# Nanobody variants against bacterial Endonuclease V

Target, bacterial Endonuclease V: MQPVIQHPWDVTPDDALEIQKHLAARVVKEDRLGPVARIAGIDVAYHKDNDTLIATVAVLDATTLEVIEQRALAGQASFPYVPGLFSFRELPPVIELLATLEQRPDLIICDGQGIAHPRRLGLASHLGVLFDVPTIGCGKTRFIGEHLPPPNQRGGVAALMDGDEQIGAALRTQDGTNPVYVSIGHNVTLETACKWVLAASPRFRLPETTRCADQHGRQFARQLSVPSSTPT

Starting nanobody, numbered sequentially along the chain: EVQLVESGGGVVQPGGSLRLSCAASGFTLSSFIMYWYRQAAGIERELIATISNGGSIYYVDSVKGRFTISRDNSENTMYLQMNSLRAEDTGLYYCARFDHSQDEPDYWGQGTLVTVSS

The predicted pose of the binder on its target:
Amino acid sequence: MQPVIQHPWDVTPDDALEIQKHLAARVVKEDRLGPVARIAGIDVAYHKDNDTLIATVAVLDATTLEVIEQRALAGQASFPYVPGLFSFRELPPVIELLATLEQRPDLIICDGQGIAHPRRLGLASHLGVLFDVPTIGCGKTRFIGEHLPPPNQRGGVAALMDGDEQIGAALRTQDGTNPVYVSIGHNVTLETACKWVLAASPRFRLPETTRCADQHGRQFARQLSVPSSTPT
Amino acid sequence: EVQLVESGGGVVQPGGSLRLSCAASGFTLSSFIMYWYRQAAGIERELIATISNGGSIYYVDSVKGRFTISRDNSENTMYLQMNSLRAEDTGLYYCARFDHSQDEPDYWGQGTLVTVSS
Repeated sequence: MQPVIQHPWDVTPDDALEIQKHLAARVVKEDRLGPVARIAGIDVAYHKDNDTLIATVAVLDATTLEVIEQRALAGQASFPYVPGLFSFRELPPVIELLATLEQRPDLIICDGQGIAHPRRLGLASHLGVLFDVPTIGCGKTRFIGEHLPPPNQRGGVAALMDGDEQIGAALRTQDGTNPVYVSIGHNVTLETACKWVLAASPRFRLPETTRCADQHGRQFARQLSVPSSTPT
Repeated sequence: EVQLVESGGGVVQPGGSLRLSCAASGFTLSSFIMYWYRQAAGIERELIATISNGGSIYYVDSVKGRFTISRDNSENTMYLQMNSLRAEDTGLYYCARFDHSQDEPDYWGQGTLVTVSS
């Protein structure tokens, strides 16, 4: 799959902020998705000893949650590690990776924020606008905003607020576990986003999309760390 | 237990130098992206510099050319060498660790105070 919007990636942090402002205006907060047969997870992991990034995609059957395709590649972190600008470091290898997919996803759940971001363009929203694809942010931790404790049972939800603006939800995917932080990426409502994150999280705190992408990325990273005696 | 302890702050005249230290315990500092932040009175914390686990370094424009971030992996310590100090460099200086929990440091030090005054 290919992006429908192009912008420069090798830019200063100040230029990146301006790009975020322009793209944020393109985020659609309404449900603009057809039938969802395939859901994908995106994960980006960092090598512990160097600036290698490992981008991973896992495409799952939306009903069974079985993996139907997974891809990984290694990239290099060239953009500075500035909080709020991580998509400028992480999306270039993700774009390259998505170009290799045979099974197009109908919805992407990102390990990162959507509109729950200082400029309302976190990783999930940036990706969604670039490809004009439905996306959801599902972060392991809170970036910005405040919330009350959600109810303790699975499906318990509390609004994530930045002042008077709701930017996401703290969602309890499993009884008694820490919530995940759900936000609109693009082409979905927050209600739809929470519904899909719950549906993708039948047994564990994190969605199967995130878990499968992380697992494949770790497997790929181990292959890079143990050199083969024969070229492949 | 993860801890970050800053030291080396003090009072210095304009044009002077200070070296800040961030001693890490409970984790291997070189395996994480590490940050220096500062906070002037009544202002939000601002990023100063980063050093990645791969050794890649970034400085904000206001300190570039005057400040140097470094680390000593054998002492599990990060440093900030601050030269040509100005009154606007006055503030509380924090080190922070990032553990790939998207867009937020997960541990902060208590801070060390730097005062630049004549």

All structures and binding outcomes here come from computed models of the complex, and none is measured.

## CDR3 and the CDR2 turn

Step 1 makes the replacement E104G in the binder's CDR3, and predicted affinity rises. Glu104 rests against target Phe143, whereas glycine keeps no steady contact. The gain may come from removing a charge beside an aromatic ring or from letting the loop settle differently. This variant becomes the parent, the best design so far, on which further replacements are made.

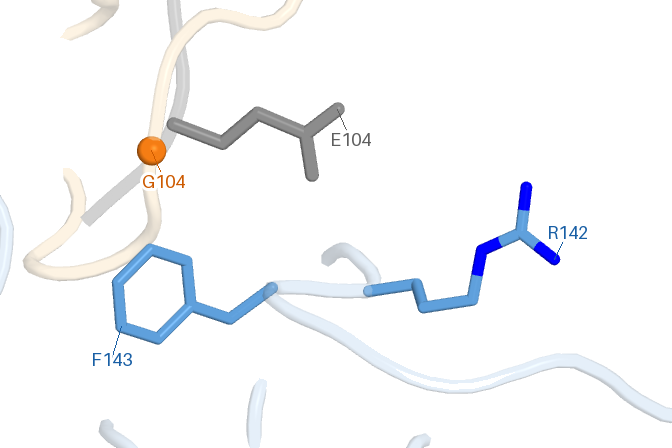
E104G beside target Arg142 and Phe143, with the old side chain gray, the new one orange and target residues blue. Each close-up shows one of several predicted models, with close polar atoms joined by dashes; the text follows the consensus of the predictions, so the two can differ.

Step 2 pairs G54N in CDR2 with Q102R in CDR3, and the variant is expected to be a much weaker binder. Gly54 only grazes target Asp49, Asn50 and Asp51. Asparagine lies against Asn50 and hydrogen-bonds to Asp51, while binder Ser52 loses its own bond to that aspartate. Position 102 has no steady contact as either glutamine or arginine. The visible disturbance is in CDR2, but neither replacement can be blamed alone. The parent stays.

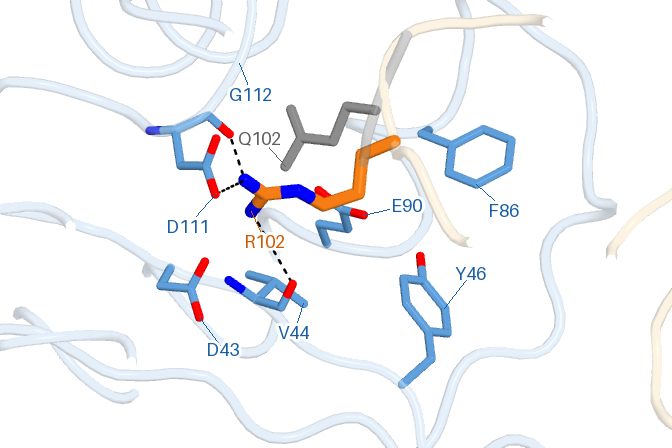
Q102R, with target residues including Asp43, Tyr46, Glu90 and Asp111.

## CDR3 beside target Phe86 and Phe143

Step 3, D103M, is predicted to be damaging. Asp103 lies against target Phe143, and methionine moves to target Phe86. The backbones of binder Ser101 and Gln102 gain hydrogen bonds to target Thr141, while binder Thr50 loses its bond to the backbone of target Tyr81. The new contacts apparently do not make up for losing the acidic side chain, and the replacement is dropped.

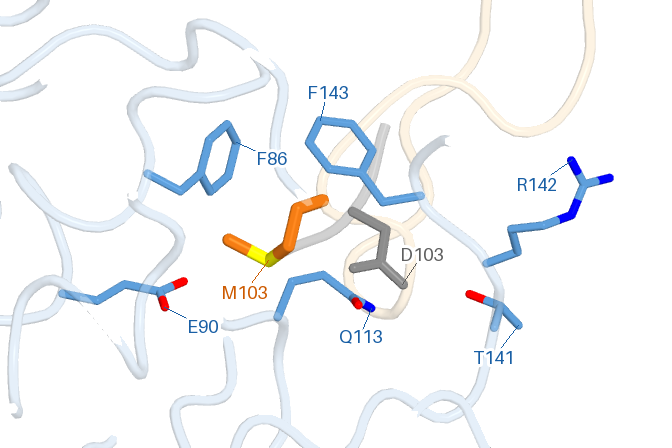
D103M among target residues including Phe86, Thr141 and Phe143.

In step 4, D103E is predicted to be tolerated, with essentially no change. The longer glutamate only brushes target Phe143, and binder Thr50 again loses its bond to target Tyr81. Since that loss accompanies both replacements, methionine's penalty more likely reflects its hydrophobic, uncharged character. The parent keeps Asp103.

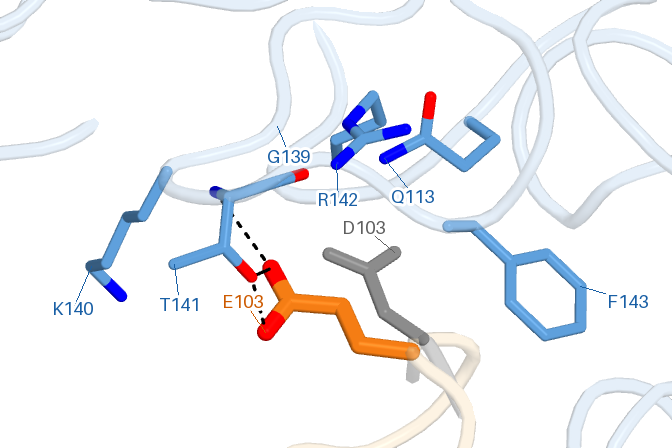
D103E near target Lys140, Thr141, Arg142 and Phe143.

## CDR2 at the target loop around Asp51, with CDR3

Step 5 combines N53E and S56A, and predicted affinity falls sharply. Asn53 hydrogen-bonds to the backbone of target His47 and leans on target Lys48; glutamate instead puts a negative charge near target Asp51. Alanine at 56 also lacks the hydroxyl that bonds to Asp51. Repulsion and lost hydrogen bonds probably both matter, in unknown shares. Neither replacement is kept.

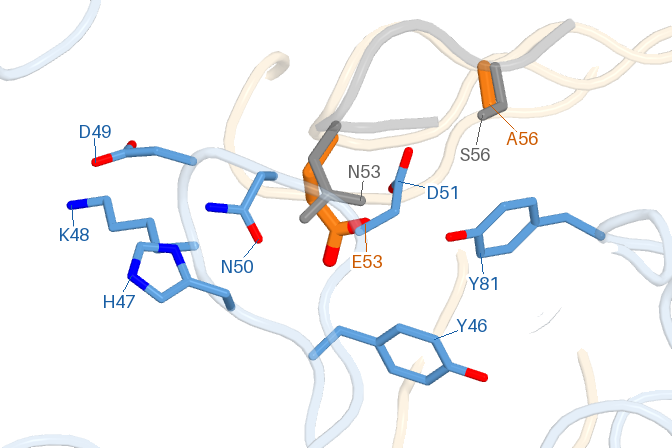
N53E and S56A, with target Tyr46 through Asp51 and Tyr81.

Step 6, G54N with H100L, is expected to hurt badly. This time Asn54 settles against target Asp49. Binder Ser52 and Ser56 lose their bonds to target Asp51, and binder Asn53 loses its bond to target His47. In CDR3, leucine gives up the light touch of His100 on target Val44 and Tyr46. Both variants containing Asn54 fare poorly, which makes it a suspect, although it is not tested alone. The parent is unchanged.

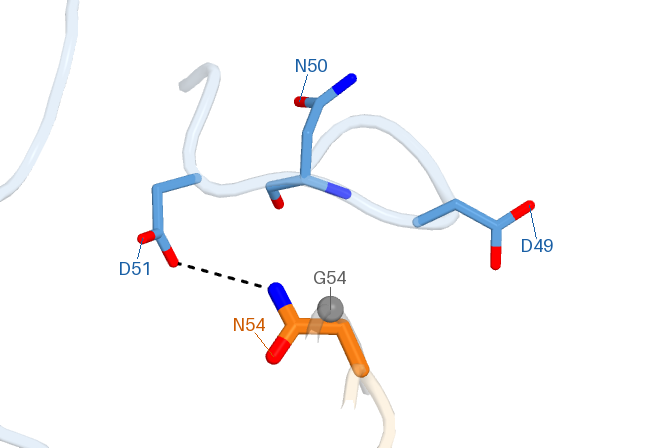
G54N beside target Asp49, Asn50 and Asp51.

Step 7 brings N53S and Q102T, and the result is expected to be a stronger binder. The smaller Ser53 keeps the contacts with target His47 and Lys48 and adds a hydrogen bond to the backbone of target Asn50. Thr102 fits against target Thr141 and Phe143, where glutamine had no steady partner. Binder Asp103 gains a bond to the backbone of target Leu85, though binder Thr50 loses its bond to target Tyr81. Either loop could supply the gain, and both replacements enter the parent.

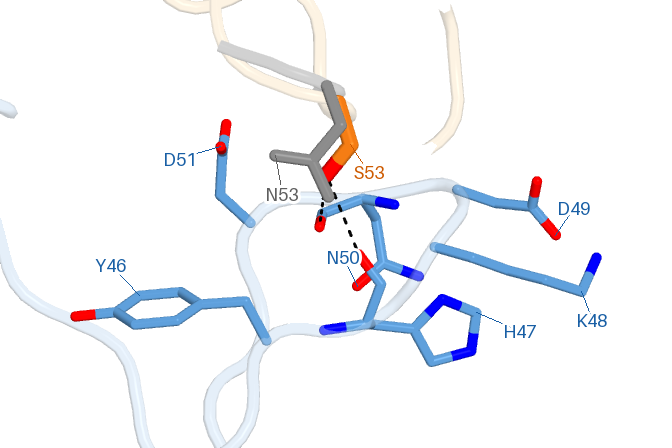
N53S along the target stretch from Tyr46 to Asp51.

With S56V and G104N in step 8, predicted affinity falls. Valine still touches target Asp51 but offers a hydrocarbon surface where serine offered a hydrogen bond. Asn104 reaches target Phe143, whereas glycine only skimmed target Pro83. Among other shifts, binder His100 trades a bond to target Glu90 for contact with target Tyr46. Covering a carboxylate without bonding to it is a plausible cost, but the two replacements are not separated. Both are discarded.

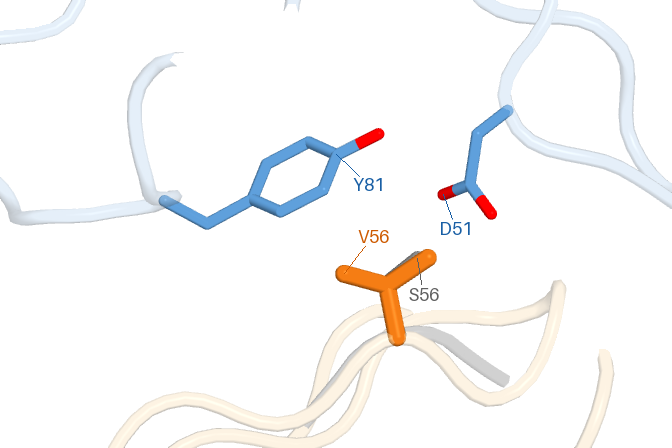
S56V next to target Asp51 and Tyr81.

## CDR1 and CDR2 around target Asp51 and Tyr81

Step 9, G54T with Y58V, is predicted to be severely damaging. In the parent, Gly54 sits lightly against target Asp49 to Asp51, and the Tyr58 ring covers target Pro80 and Val82. The variant cannot be placed reliably on the target, so its contacts are unknown. Valine may be too short to cover that hydrophobic patch, though threonine could also contribute. The parent stands.

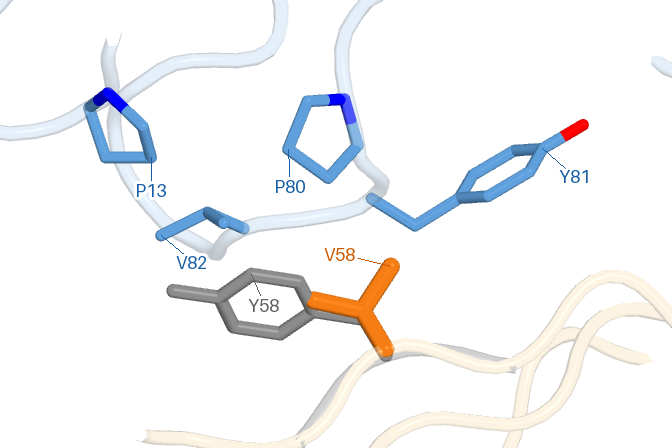
Y58V, with the variant laid onto the parent's pose, near target Pro13, Pro80, Tyr81 and Val82.

Step 10 makes S53I, which is expected to give a weaker binder. Isoleucine contacts target Tyr46, Asp49 and Asn50, and its backbone bonds to target Asp51. However, serine's hydrogen bonds to the backbones of target His47 and Asn50 disappear. This polar loop seems to suit a small hydroxyl better than a branched hydrocarbon, and Ser53 remains.

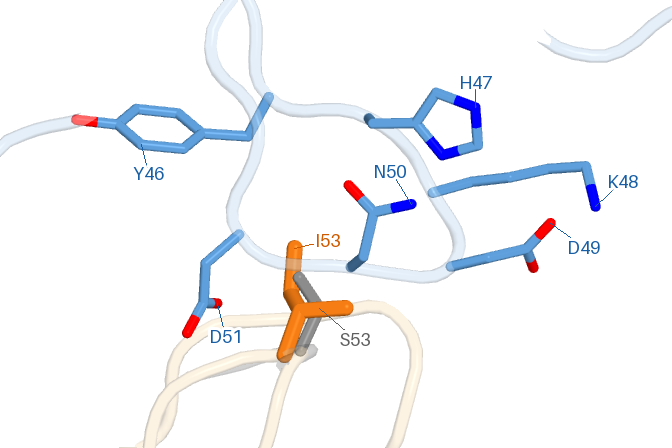
S53I with target residues Tyr46 through Asp51.

Step 11, I33V in CDR1, is expected to hurt. Ile33 spans target Tyr81 and Phe86, while valine, a carbon shorter, reaches only Tyr81. Binder Tyr35 gains contacts with Tyr81, but binder Ser53 loses its hold on target His47 and Lys48. Isoleucine's reach across both aromatic rings probably matters, and the parent retains it.

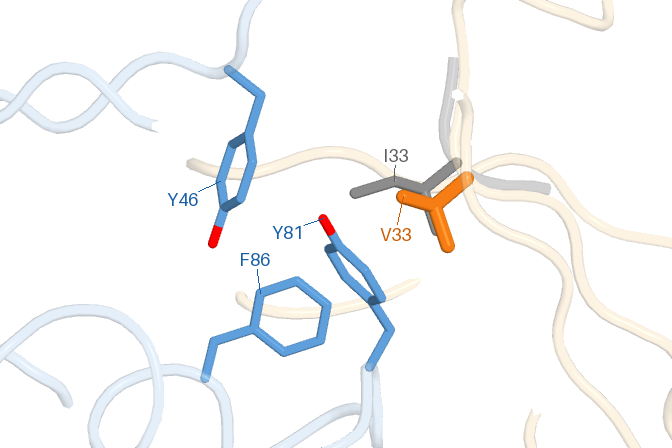
I33V among target Tyr46, Tyr81 and Phe86.

## The CDR3 tip and the edge of CDR2

Step 12 joins S53N to S101H, and predicted affinity falls. Asn53 keeps the bonds to target His47 and Asn50 but no longer rests on target Lys48. Ser101 hydrogen-bonds to target Asp111, Gln113 and Lys140 and nestles against target Gly139. Histidine keeps the Asp111 bond and touches Lys140, but loses the rest. Binder Asp99 and His100 also lose bonds to target Thr141 and Glu90, respectively. The ring may be too bulky here, although the reversion at 53 could share the cost. Neither replacement is retained.

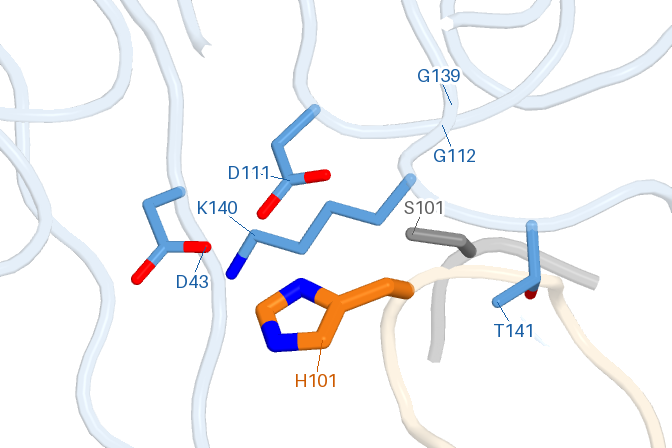
S101H near target Asp111, Gly139, Lys140 and Thr141.

Step 13, G55H, leaves predicted affinity about level. Glycine has no steady contact, and histidine only grazes target Asp51, while binder Thr50 comes to rest on target Tyr81. The position appears to have room for a side chain but little to offer it. The parent keeps Gly55.

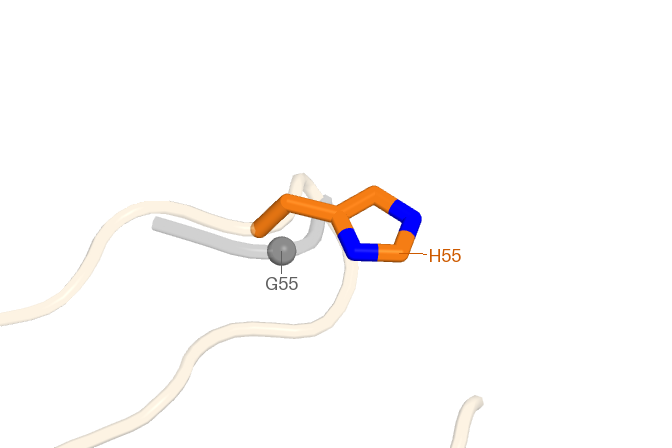
G55H, with no target residue close enough to be drawn.

Step 14 combines S101L and D103M, and a much weaker binder is expected. In the parent, Ser101 makes its polar network, while Asp103 hydrogen-bonds to the backbone of target Gly84, Leu85 and Phe86. No dependable pose emerges for the variant. Hydrophobic side chains cannot replace those side-chain hydrogen bonds, which fits the earlier result for D103M alone, but leucine's share is unknown. The pair is dropped.

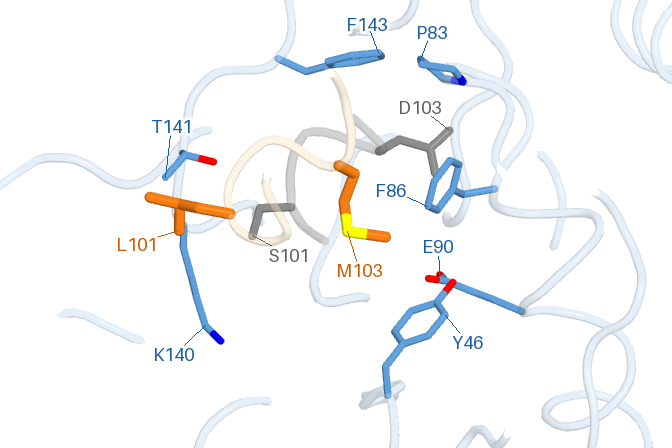
D103M and S101L, with target residues including Phe86, Lys140 and Phe143.

Step 15, F98G with G104A, is predicted to be advantageous. Glycine at 98 gives up the ring's contact with target Phe86. Alanine at 104 reaches target Phe143, where glycine only brushed target Pro83. Binder Thr50 now touches target Tyr81 and bonds to its backbone, and binder His100 meets target Tyr46, although binder Ser53 loses its bonds to target His47 and Asn50. A methyl group may suit Phe143, or removing the ring may let CDR3 settle better; the pair does not distinguish these. This variant becomes the parent.

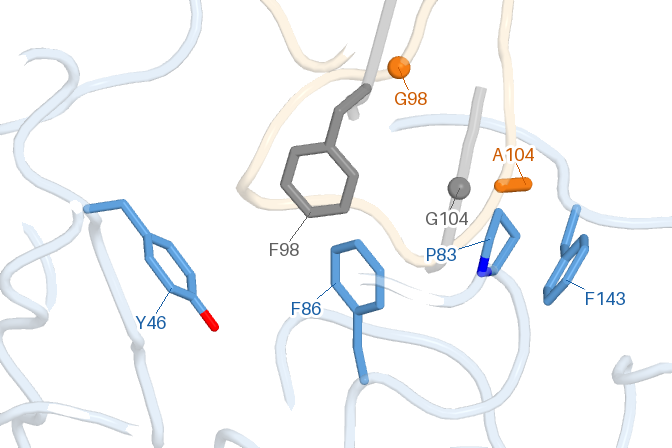
G104A and F98G near target Tyr46, Pro83, Phe86 and Phe143.

In step 16, G54I is predicted to be tolerated, with no clear gain or loss. Gly54 makes a backbone hydrogen bond with target Lys48. Isoleucine instead lies against target Asn50 and Asp51, and binder Ser52 and Ser56 lose their bonds to Asp51. The added packing may offset those bonds, so glycine is not essential in this parent. The replacement is not carried forward.

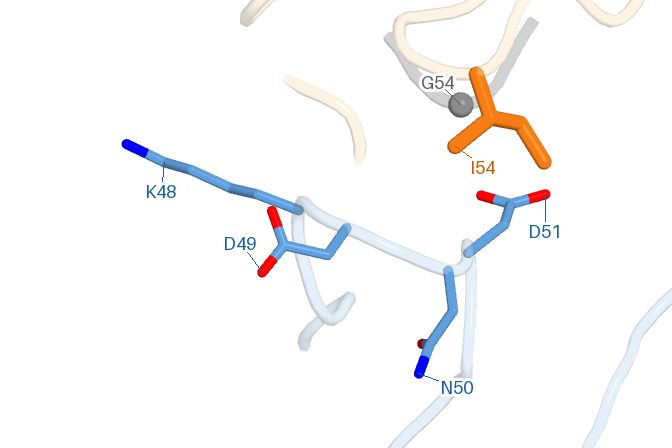
G54I beside target Lys48, Asp49, Asn50 and Asp51.

## The whole interface

The highest-ranked variant is that of step 15, which differs from the start by N53S, F98G, Q102T and E104A. It is expected to be a much stronger binder than the start, and its interface is modelled with confidence.

Its sequence: EVQLVESGGGVVQPGGSLRLSCAASGFTLSSFIMYWYRQAAGIERELIATISSGGSIYYVDSVKGRFTISRDNSENTMYLQMNSLRAEDTGLYYCARGDHSTDAPDYWGQGTLVTVSS

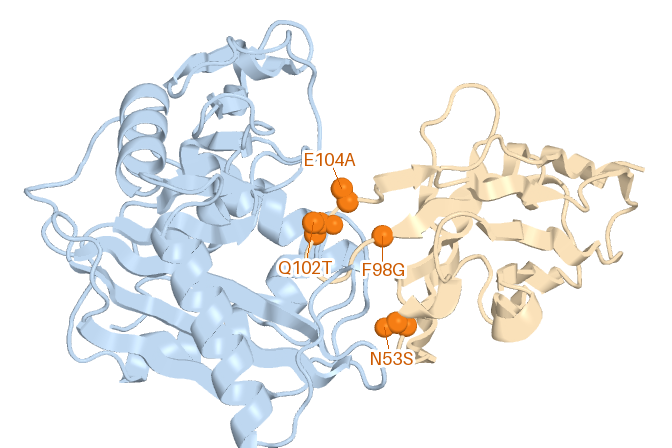
The whole final complex, with the target pale blue, the binder pale orange and side chains that differ from the start as orange spheres.

The predictions favor hydrophobic and aromatic cover for the target surface from Pro80 to Phe86. Binder Ile33 spans Tyr81 and Phe86 there, and valine serves less well. Binder Tyr35, Leu47, Thr50, Tyr58, His100 and Pro105 complete that cover, though none is varied alone.

In the binder's CDR3, they favor an acidic residue at 103, where aspartate bonds to the target backbone from Gly84 to Phe86, and a small residue at 104 beside target Phe143. Gly98, Ser101 and Thr102 are supported only by paired replacements, and none holds a steady contact in the final model.

In CDR2, they favor small polar side chains: Ser53 against the backbone around target Lys48, and Ser52 and Ser56 facing target Asp51, although other packing may substitute for the latter bonds. Binder position 54 tolerates isoleucine, and 55 tolerates histidine.

The predictions argue against isoleucine at binder position 53 and methionine at 103. On the less certain evidence of paired replacements, they also disfavor a negative charge near target Asp51, asparagine or threonine at binder position 54, a nonpolar residue at 56, loss of the ring at 58 and bulk at 101.